The target is tRNA (Cmo5U34)-methyltransferase.

Target sequence: MGSNGNVDNVSPNGKWEFDSEVARCFANMLERSIPDYRSMRSLVYEIGEKFITPDTWITDIGCSTGLAIEPFYEKHADENKYFLCDNSAAMLEECRSKFSVGIGAGFVKCVNGNFFEVEMPLANSLVLSILSMQFMPTSYRQKMLNDIYDHMLYGGALVFVEKVVADGGADDLLVDLYYEMKRRNGYTIEKIVEKRKSLENVLSPLKPGWNVEMLHNAGFKVVDMFWRCLNFCGWIAIK

Starting nanobody, numbered sequentially along the chain: DVQLVESGGGLVQPGGSLRLSCAASESISSIFFMAWYRQGPGEQRELVAVIDSGGSTLYADSVKGRFTISRDNAKNMVYLLMSNLRPEDTAVYYCNRFPGGPWGQGTQVTVSS

A model of the two together, with the target as the first chain:
Amino acid sequence: MGSNGNVDNVSPNGKWEFDSEVARCFANMLERSIPDYRSMRSLVYEIGEKFITPDTWITDIGCSTGLAIEPFYEKHADENKYFLCDNSAAMLEECRSKFSVGIGAGFVKCVNGNFFEVEMPLANSLVLSILSMQFMPTSYRQKMLNDIYDHMLYGGALVFVEKVVADGGADDLLVDLYYEMKRRNGYTIEKIVEKRKSLENVLSPLKPGWNVEMLHNAGFKVVDMFWRCLNFCGWIAIK
Amino acid sequence: DVQLVESGGGLVQPGGSLRLSCAASESISSIFFMAWYRQGPGEQRELVAVIDSGGSTLYADSVKGRFTISRDNAKNMVYLLMSNLRPEDTAVYYCNRFPGGPWGQGTQVTVSS
Repeated sequence: MGSNGNVDNVSPNGKWEFDSEVARCFANMLERSIPDYRSMRSLVYEIGEKFITPDTWITDIGCSTGLAIEPFYEKHADENKYFLCDNSAAMLEECRSKFSVGIGAGFVKCVNGNFFEVEMPLANSLVLSILSMQFMPTSYRQKMLNDIYDHMLYGGALVFVEKVVADGGADDLLVDLYYEMKRRNGYTIEKIVEKRKSLENVLSPLKPGWNVEMLHNAGFKVVDMFWRCLNFCGWIAIK
Repeated sequence: DVQLVESGGGLVQPGGSLRLSCAASESISSIFFMAWYRQGPGEQRELVAVIDSGGSTLYADSVKGRFTISRDNAKNMVYLLMSNLRPEDTAVYYCNRFPGGPWGQGTQVTVSS
């Protein structure tokens, strides 16, 4: 039955199973819809671990249910402070439940707001922006990257993962391969078409070169791609 | 770029049938989604039917049960068999990949008594 419905068998007997099932459905959706997702996540963790220093902030912009920041929280606990930002109140409710100990102890902060309007803390050793800036109006992206740069410690890093438009002439082919992958992973043609329509005017991927240019314009001197799969790229940007 | 040329349109009475053809300039076997769209007078272009490389199909609600999309990768052709046509099916019909564009001339279908 591949639960595309996400929550239908979560509520037969209890609310706590609903929250856990929702989180599980969301992670499964990402794994089925983002190519090479597990490898990308492992690299984000391994890279982030090289930059985190004690008593600094770790910020996750567009944190969703907290999947990217959770391993850092588990390993470092109150040796660091964690700032999680998302514009979905529903996603942040899952984060508040997941990180309740850290919130109660004062070292985790969850903020509901638009990414380009949220004031992140100073002194970040690591900032994560994983598949989130692509939903931001393009006119705000440079300002957002400037703000990230300004709130980072020297020697800190931004790990930046985005959907992209291929700039070498093969974009149509890569898009076709992406749809083939989604079909192999259990998406129906109806779900793929519905998702594409729903993202029209909401998701605005850029060419990789434009993303790199914005990172340099923000002040990052070291910008390297650590991952590429189909129409998805990840970069390290070091202050 | 693959060039796509639509044909087979015309004037038909309500309840009639037409078969639209789409000839591609290059192989379509690597194109995962092929689709038919239509645009009525003063309307936005809308998706009518989609077919993937494995033959699975999706239809707009307005045409389900009346239209059939098919593809012949060996001949680089995509077809739309339209039956039980209604005046509201009057439109210029376009073949493209999904998501579509750039657009060609299309083929006019006019359903009138």

Every structure and every effect on binding here comes from a computational model, and none has been measured.

## Phe33 in CDR1

We begin with the binder's Phe33→Asn, and predicted binding is greatly reduced. In the starting design, our template for now, the ring lies against the target's Tyr179, Ile189 and Ile192. With asparagine, the model cannot settle on a reliable pose, so we have no new contacts to compare. A small polar amide is probably a poor substitute for a ring on this hydrophobic patch. We keep phenylalanine.

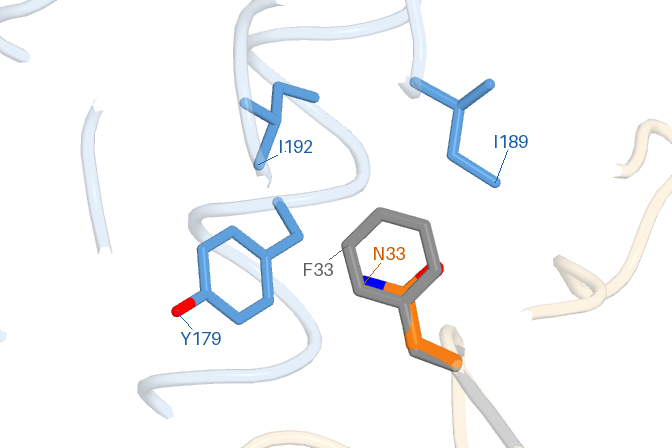
Phe33→Asn, laid onto the earlier pose near Tyr179, Ile189 and Ile192, with the old side chain gray, the new one orange and target residues blue. In every panel, a dashed line is a polar contact in that particular model; some don't hold up in repeat predictions, and the text doesn't count them.

## Thr57 in CDR2

With Thr57→Ser in the binder, predicted binding is essentially unchanged. Either residue only grazes the target's Ile189, so the lost methyl group presumably has little to do. The template stays as it is.

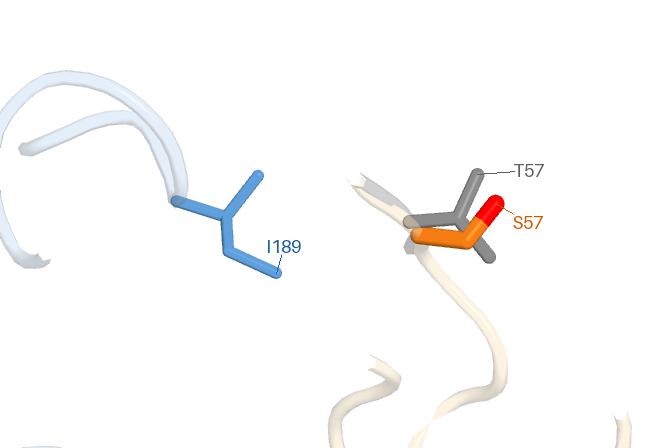
Thr57→Ser beside the target's Ile189.

## Leu58 in CDR2

Next door, Leu58→Tyr is predicted to boost binding. Leucine rests on the target's Ile189, Glu190 and Val193. Tyrosine keeps that packing, extends it to Glu194, and forms hydrogen bonds with Glu194 and Lys197. Elsewhere, the binder's Pro99 comes up against the target's Val175.

Tyrosine seems to suit a site where a hydrophobic patch meets charged residues, since its ring can cover the patch while its hydroxyl reaches the polar edge. This mutant becomes the template.

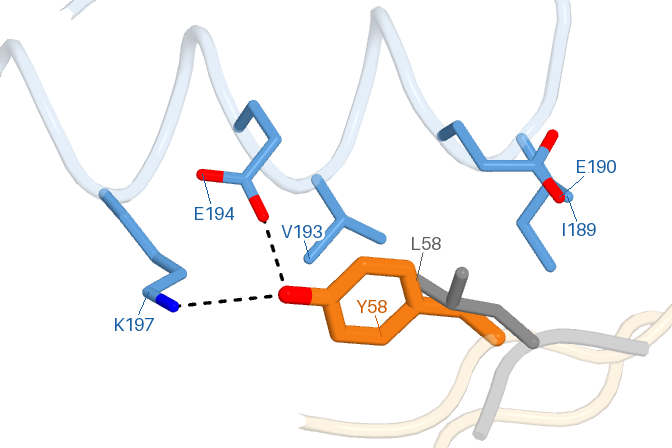
Leu58→Tyr with the target's Ile189, Glu190, Val193, Glu194 and Lys197.

## Ser56 and Pro99

Now we take two swaps together, Ser56→Asp in CDR2 and Pro99→Ser in CDR3, and the modelled interaction gets stronger. At 56, a hydrogen bond to the target's Arg183 becomes a salt bridge. At 99, proline lay against the target's Val175, Tyr179 and Arg196, whereas serine touches Val175 and Asp176 and hydrogen-bonds to the backbone of Asp172.

CDR1 adjusts too. The backbones of the binder's Phe32 and Phe33 now hydrogen-bond to the target's Asp176, and Phe33 reaches Arg183. In exchange, Phe32 stops packing against Asp176 and Tyr179, and the binder's Arg97 loses its salt bridge to Asp176. Both swaps make chemical sense, but we cannot divide the credit between them. Both enter the template.

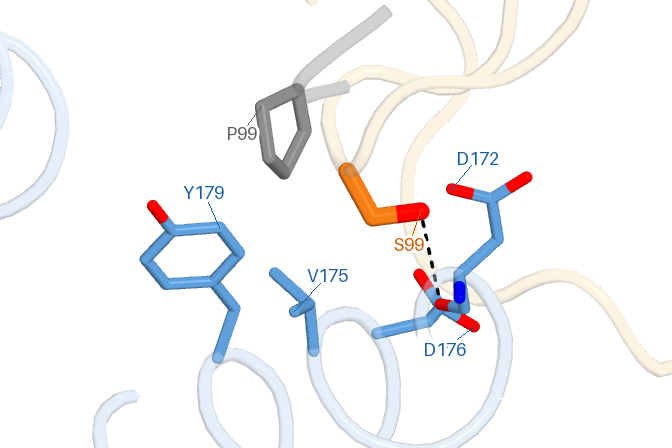
Pro99→Ser, with the old binder laid onto the new pose, near the target's Asp172, Val175, Asp176 and Tyr179.

## Phe98 in CDR3

Adding a hydroxyl with Phe98→Tyr is expected to help. The binder's ring still meets the target's Tyr179, Val193 and Arg196, and its backbone still bonds to Arg196, although contact with Ile192 goes. Meanwhile the binder's Phe32 regains Tyr179, and Ser99 settles against Asp172.

The new hydroxyl has no evident bonding partner on the target, so the contacts do not fully explain the gain, though the loops may sit a little better. We carry Tyr98 forward.

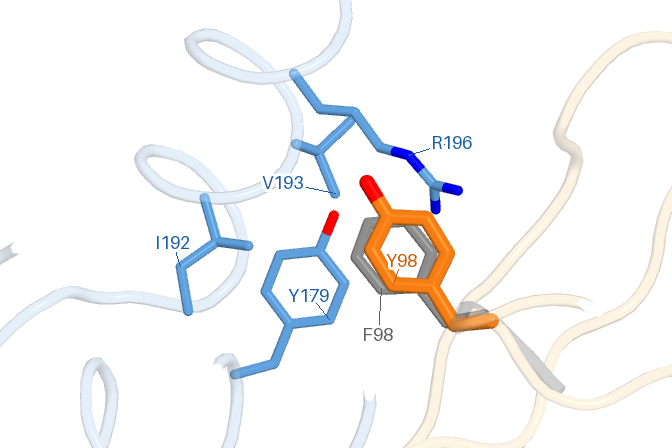
Phe98→Tyr among the target's Tyr179, Ile192, Val193 and Arg196.

## Alanine at 99

What about removing a hydroxyl, with Ser99→Ala? Predicted binding holds about steady. Alanine still touches the target's Val175 and Asp176, but gives up both the packing and the hydrogen bond with Asp172. That bond appears to be dispensable. With nothing gained, the template keeps serine.

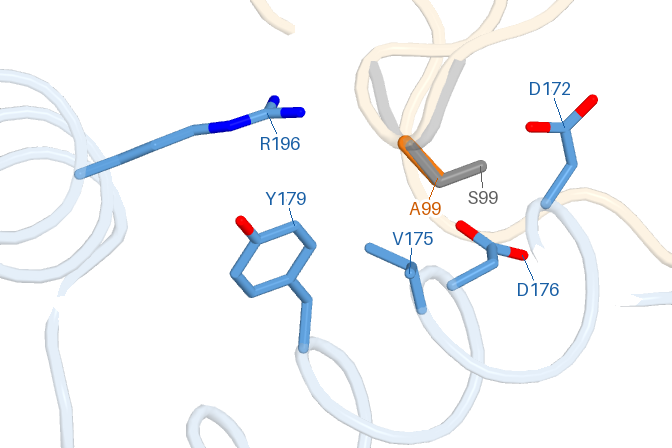
Ser99→Ala near the target's Asp172, Val175, Asp176, Tyr179 and Arg196.

## Threonine at 99

Ser99→Thr is predicted to diminish binding. Threonine preserves the hydrogen bond to the backbone of the target's Asp172 and stays against Val175 and Asp176, but its packing shifts from Asp172 to Tyr179. Set beside alanine, this suggests that size and shape matter more here than the hydroxyl, and that even a branching methyl is awkward. Serine stays.

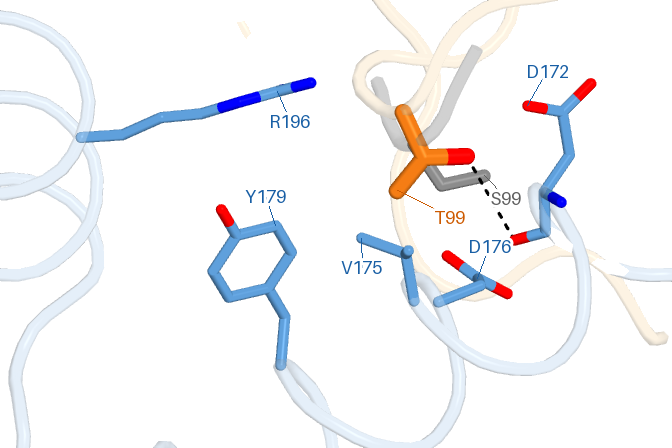
Ser99→Thr near the target's Asp172, Val175, Asp176, Tyr179 and Arg196.

## Tyrosine at 99

With Ser99→Tyr, the modelled interaction gets much weaker. The ring touches the target's Asp172, Val175, Asp176 and Tyr179, and a hydrogen bond to Asp176 replaces the one to Asp172. But the binder's Phe33 loses its backbone bond to Asp176, and Tyr98 loses its backbone bond to Arg196. The bulky side chain probably makes room for itself at its neighbors' expense. We leave it behind.

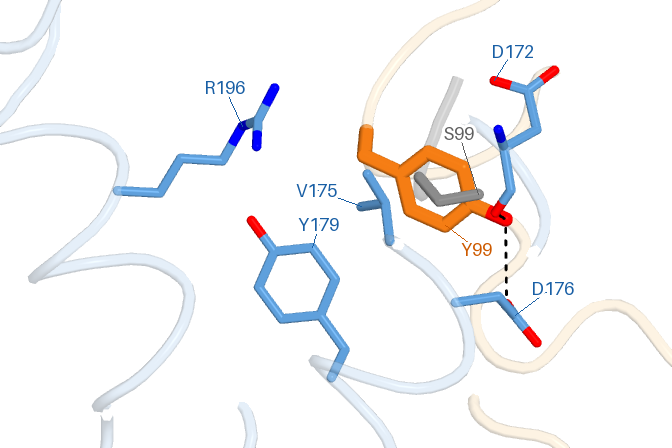
Ser99→Tyr near the target's Asp172, Val175, Asp176, Tyr179 and Arg196.

## Phe33 and Asp56

Combining Phe33→Pro with Asp56→Glu in the binder is expected to hurt badly. Of phenylalanine's partners on the target, proline retains only Tyr179, and it has no backbone NH to offer Asp176. Glutamate keeps the negative charge, yet lies against Ile189 and no longer pairs with Arg183.

The binder's Phe32 also loses its backbone bond to Asp176 and its packing on Tyr179 and Glu180. New contacts from its Asp52 to Tyr179 apparently do not compensate. Either swap could be responsible, and neither is kept.

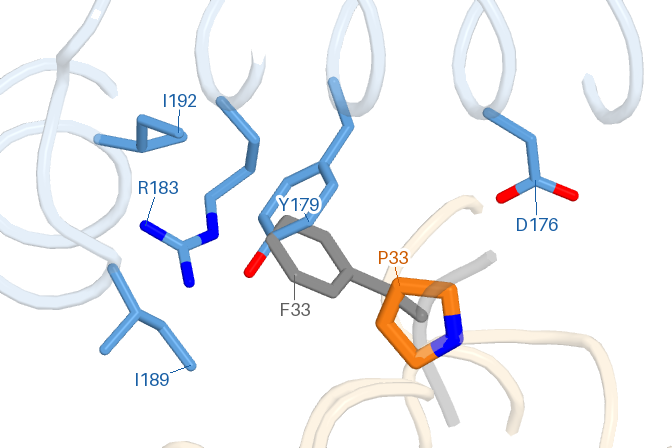
Phe33→Pro with the target's Asp176, Tyr179, Arg183, Ile189 and Ile192.

## Asp52 in CDR2

Predicted binding is sharply reduced by Asp52→Val. Valine maintains the contact with the target's Ile189, but cannot form aspartate's salt bridge to Arg183. The losses spread within the binder: Phe32 leaves Tyr179, Phe33 loses its backbone bond to Asp176, and framework residue Leu47 leaves Val193. The charge pair likely helps position the whole interface, so Asp52 remains.

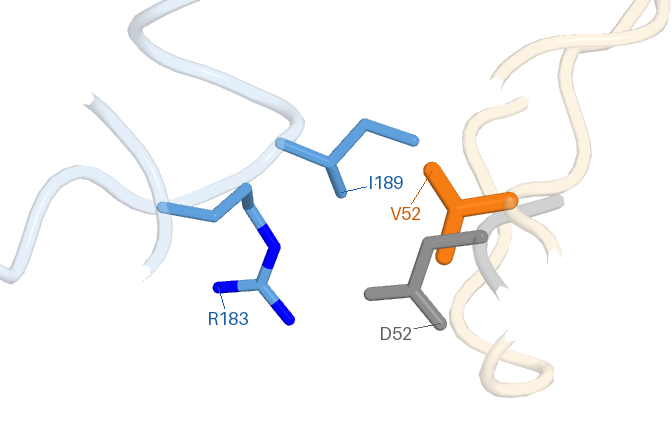
Asp52→Val beside the target's Arg183 and Ile189.

## Gly101 in CDR3

Gly101→Asn makes the modelled interaction weaker. Glycine's backbone hydrogen-bonds to the target's Asp172, while asparagine merely brushes it. The binder's Arg97 recovers its salt bridge to Asp176, but Phe32 and Phe33 lose their backbone bonds to that residue, and Tyr98 leaves Val193. The binder's Asp1 also ends up near the like charge of Asp172. Glycine may allow a close approach that a side chain disturbs, and we keep it.

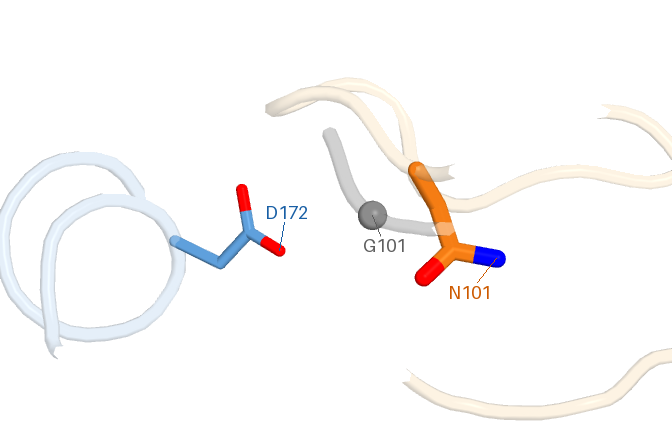
Gly101→Asn beside the target's Asp172.

## Gly100 in CDR3

The neighboring swap, Gly100→Gln, is predicted to diminish binding severely. Glycine hardly meets the target's Asp172, and glutamine only skims Asp172 and Arg196. The binder's Ser99 shifts its hydrogen bond from the backbone of Asp172 to the side chain and loses contact with Asp176.

These modest changes do not readily explain so large a drop. Perhaps the loop needs a backbone shape that glycine adopts most easily. The template is unaltered.

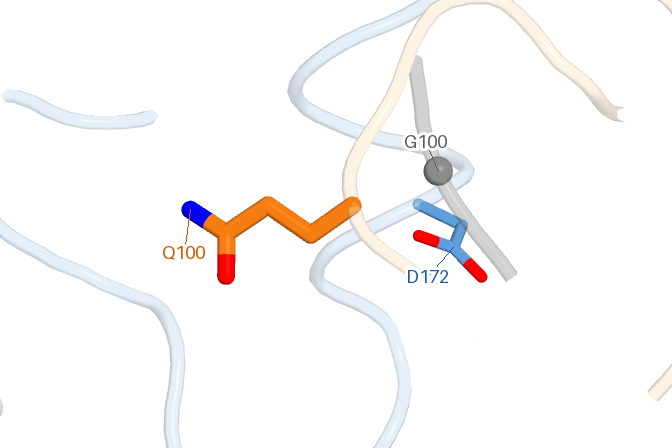
Gly100→Gln beside the target's Asp172.

## Ile31 and Ser99

When Ile31→Ala in CDR1 accompanies Ser99→Lys in CDR3, predicted binding is much reduced. Position 31 has only a glancing contact with the target's Asp176 either way. Lysine forms salt bridges with Asp171 and Asp172, and its backbone bonds to Arg196. However, it gives up serine's contact with Asp176 and the bond to the backbone of Asp172, and the binder's Phe33 again loses its backbone bond to Asp176.

This fits a preference for a small residue at 99, though the swap at 31 could contribute. We take neither.

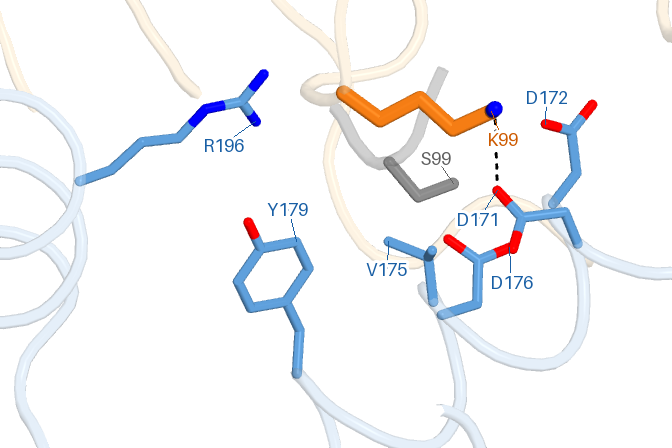
Ser99→Lys near the target's Asp171, Asp172, Val175, Asp176, Tyr179 and Arg196.

## Ser30 and Phe33

Ser30→Gly and Phe33→Trp, both in CDR1, are together expected to hurt a great deal. Serine's faint contact with the target's Asp176 disappears. Tryptophan still covers Tyr179, Ile189 and Ile192, but loses Arg183 and the backbone bond to Asp176. Around it, the binder's Tyr58 leaves Ile189, Tyr98 leaves Tyr179, and Leu47 moves from Val193 to Lys197.

The larger ring may displace its neighbors, or glycine may loosen the loop, and this mutant cannot tell us which. Both are dropped.

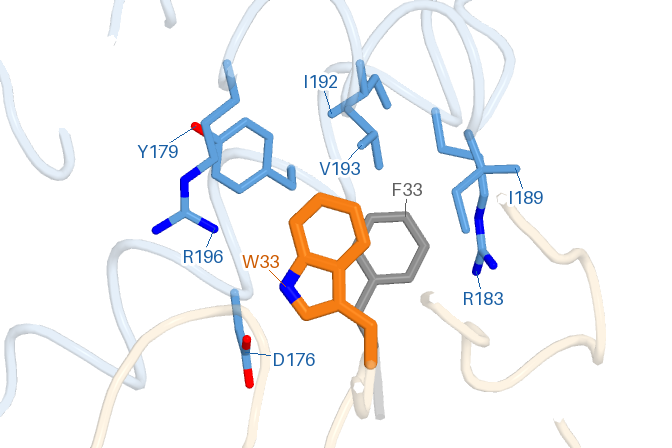
Phe33→Trp with the target's Asp176, Tyr179, Arg183, Ile189, Ile192, Val193 and Arg196.

## Asp56 in CDR2

With Asp56→Pro, the modelled interaction gets weaker. The salt bridge to the target's Arg183 gives way to slight contact with Arg183 and Ile189, and the binder's Phe32 comes away from Tyr179. The missing charge is a plausible cause, although proline also constrains the backbone. Aspartate stays.

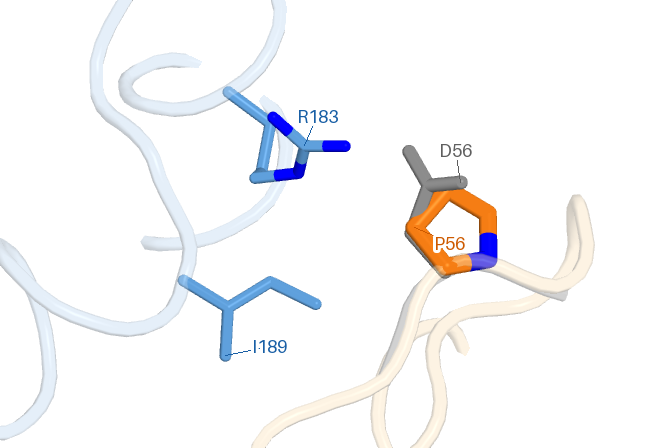
Asp56→Pro beside the target's Arg183 and Ile189.

## What this target wants

The best design carries Ser56→Asp, Leu58→Tyr, Phe98→Tyr and Pro99→Ser. Its interface is modelled with confidence, and predicted binding is greatly improved over the start.

Final sequence: DVQLVESGGGLVQPGGSLRLSCAASESISSIFFMAWYRQGPGEQRELVAVIDSGGDTYYADSVKGRFTISRDNAKNMVYLLMSNLRPEDTAVYYCNRYSGGPWGQGTQVTVSS

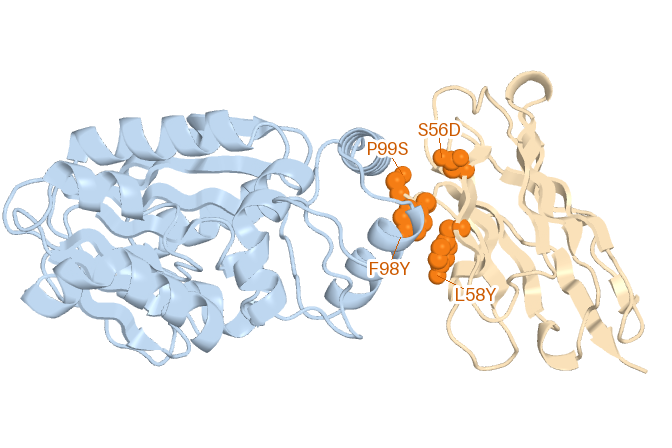
The final complex, with the target pale blue, the binder pale orange and side chains that differ from the start as orange spheres.

The predictions favor aromatic rings against the target's helical patch of Tyr179, Ile189, Ile192 and Val193. The binder supplies Phe32, Phe33, Tyr58 and Tyr98, supported by Leu47 and Val50. Tyr58's hydrogen bonds to Glu194 and Lys197 do not persist in the final model, so its packing looks the steadier feature.

They also favor aspartates at binder positions 52 and 56, paired with the target's Arg183, and room for the binder's backbone to bond: Phe32 and Phe33 to Asp176, Tyr98 to Arg196, and Gly101 to Asp172. That goes with serine or alanine at 99 and glycines at 100 and 101.

The predictions argue against giving up Phe33, removing either aspartate's charge, or adding bulk at 99 to 101, even when the larger side chain makes attractive contacts of its own.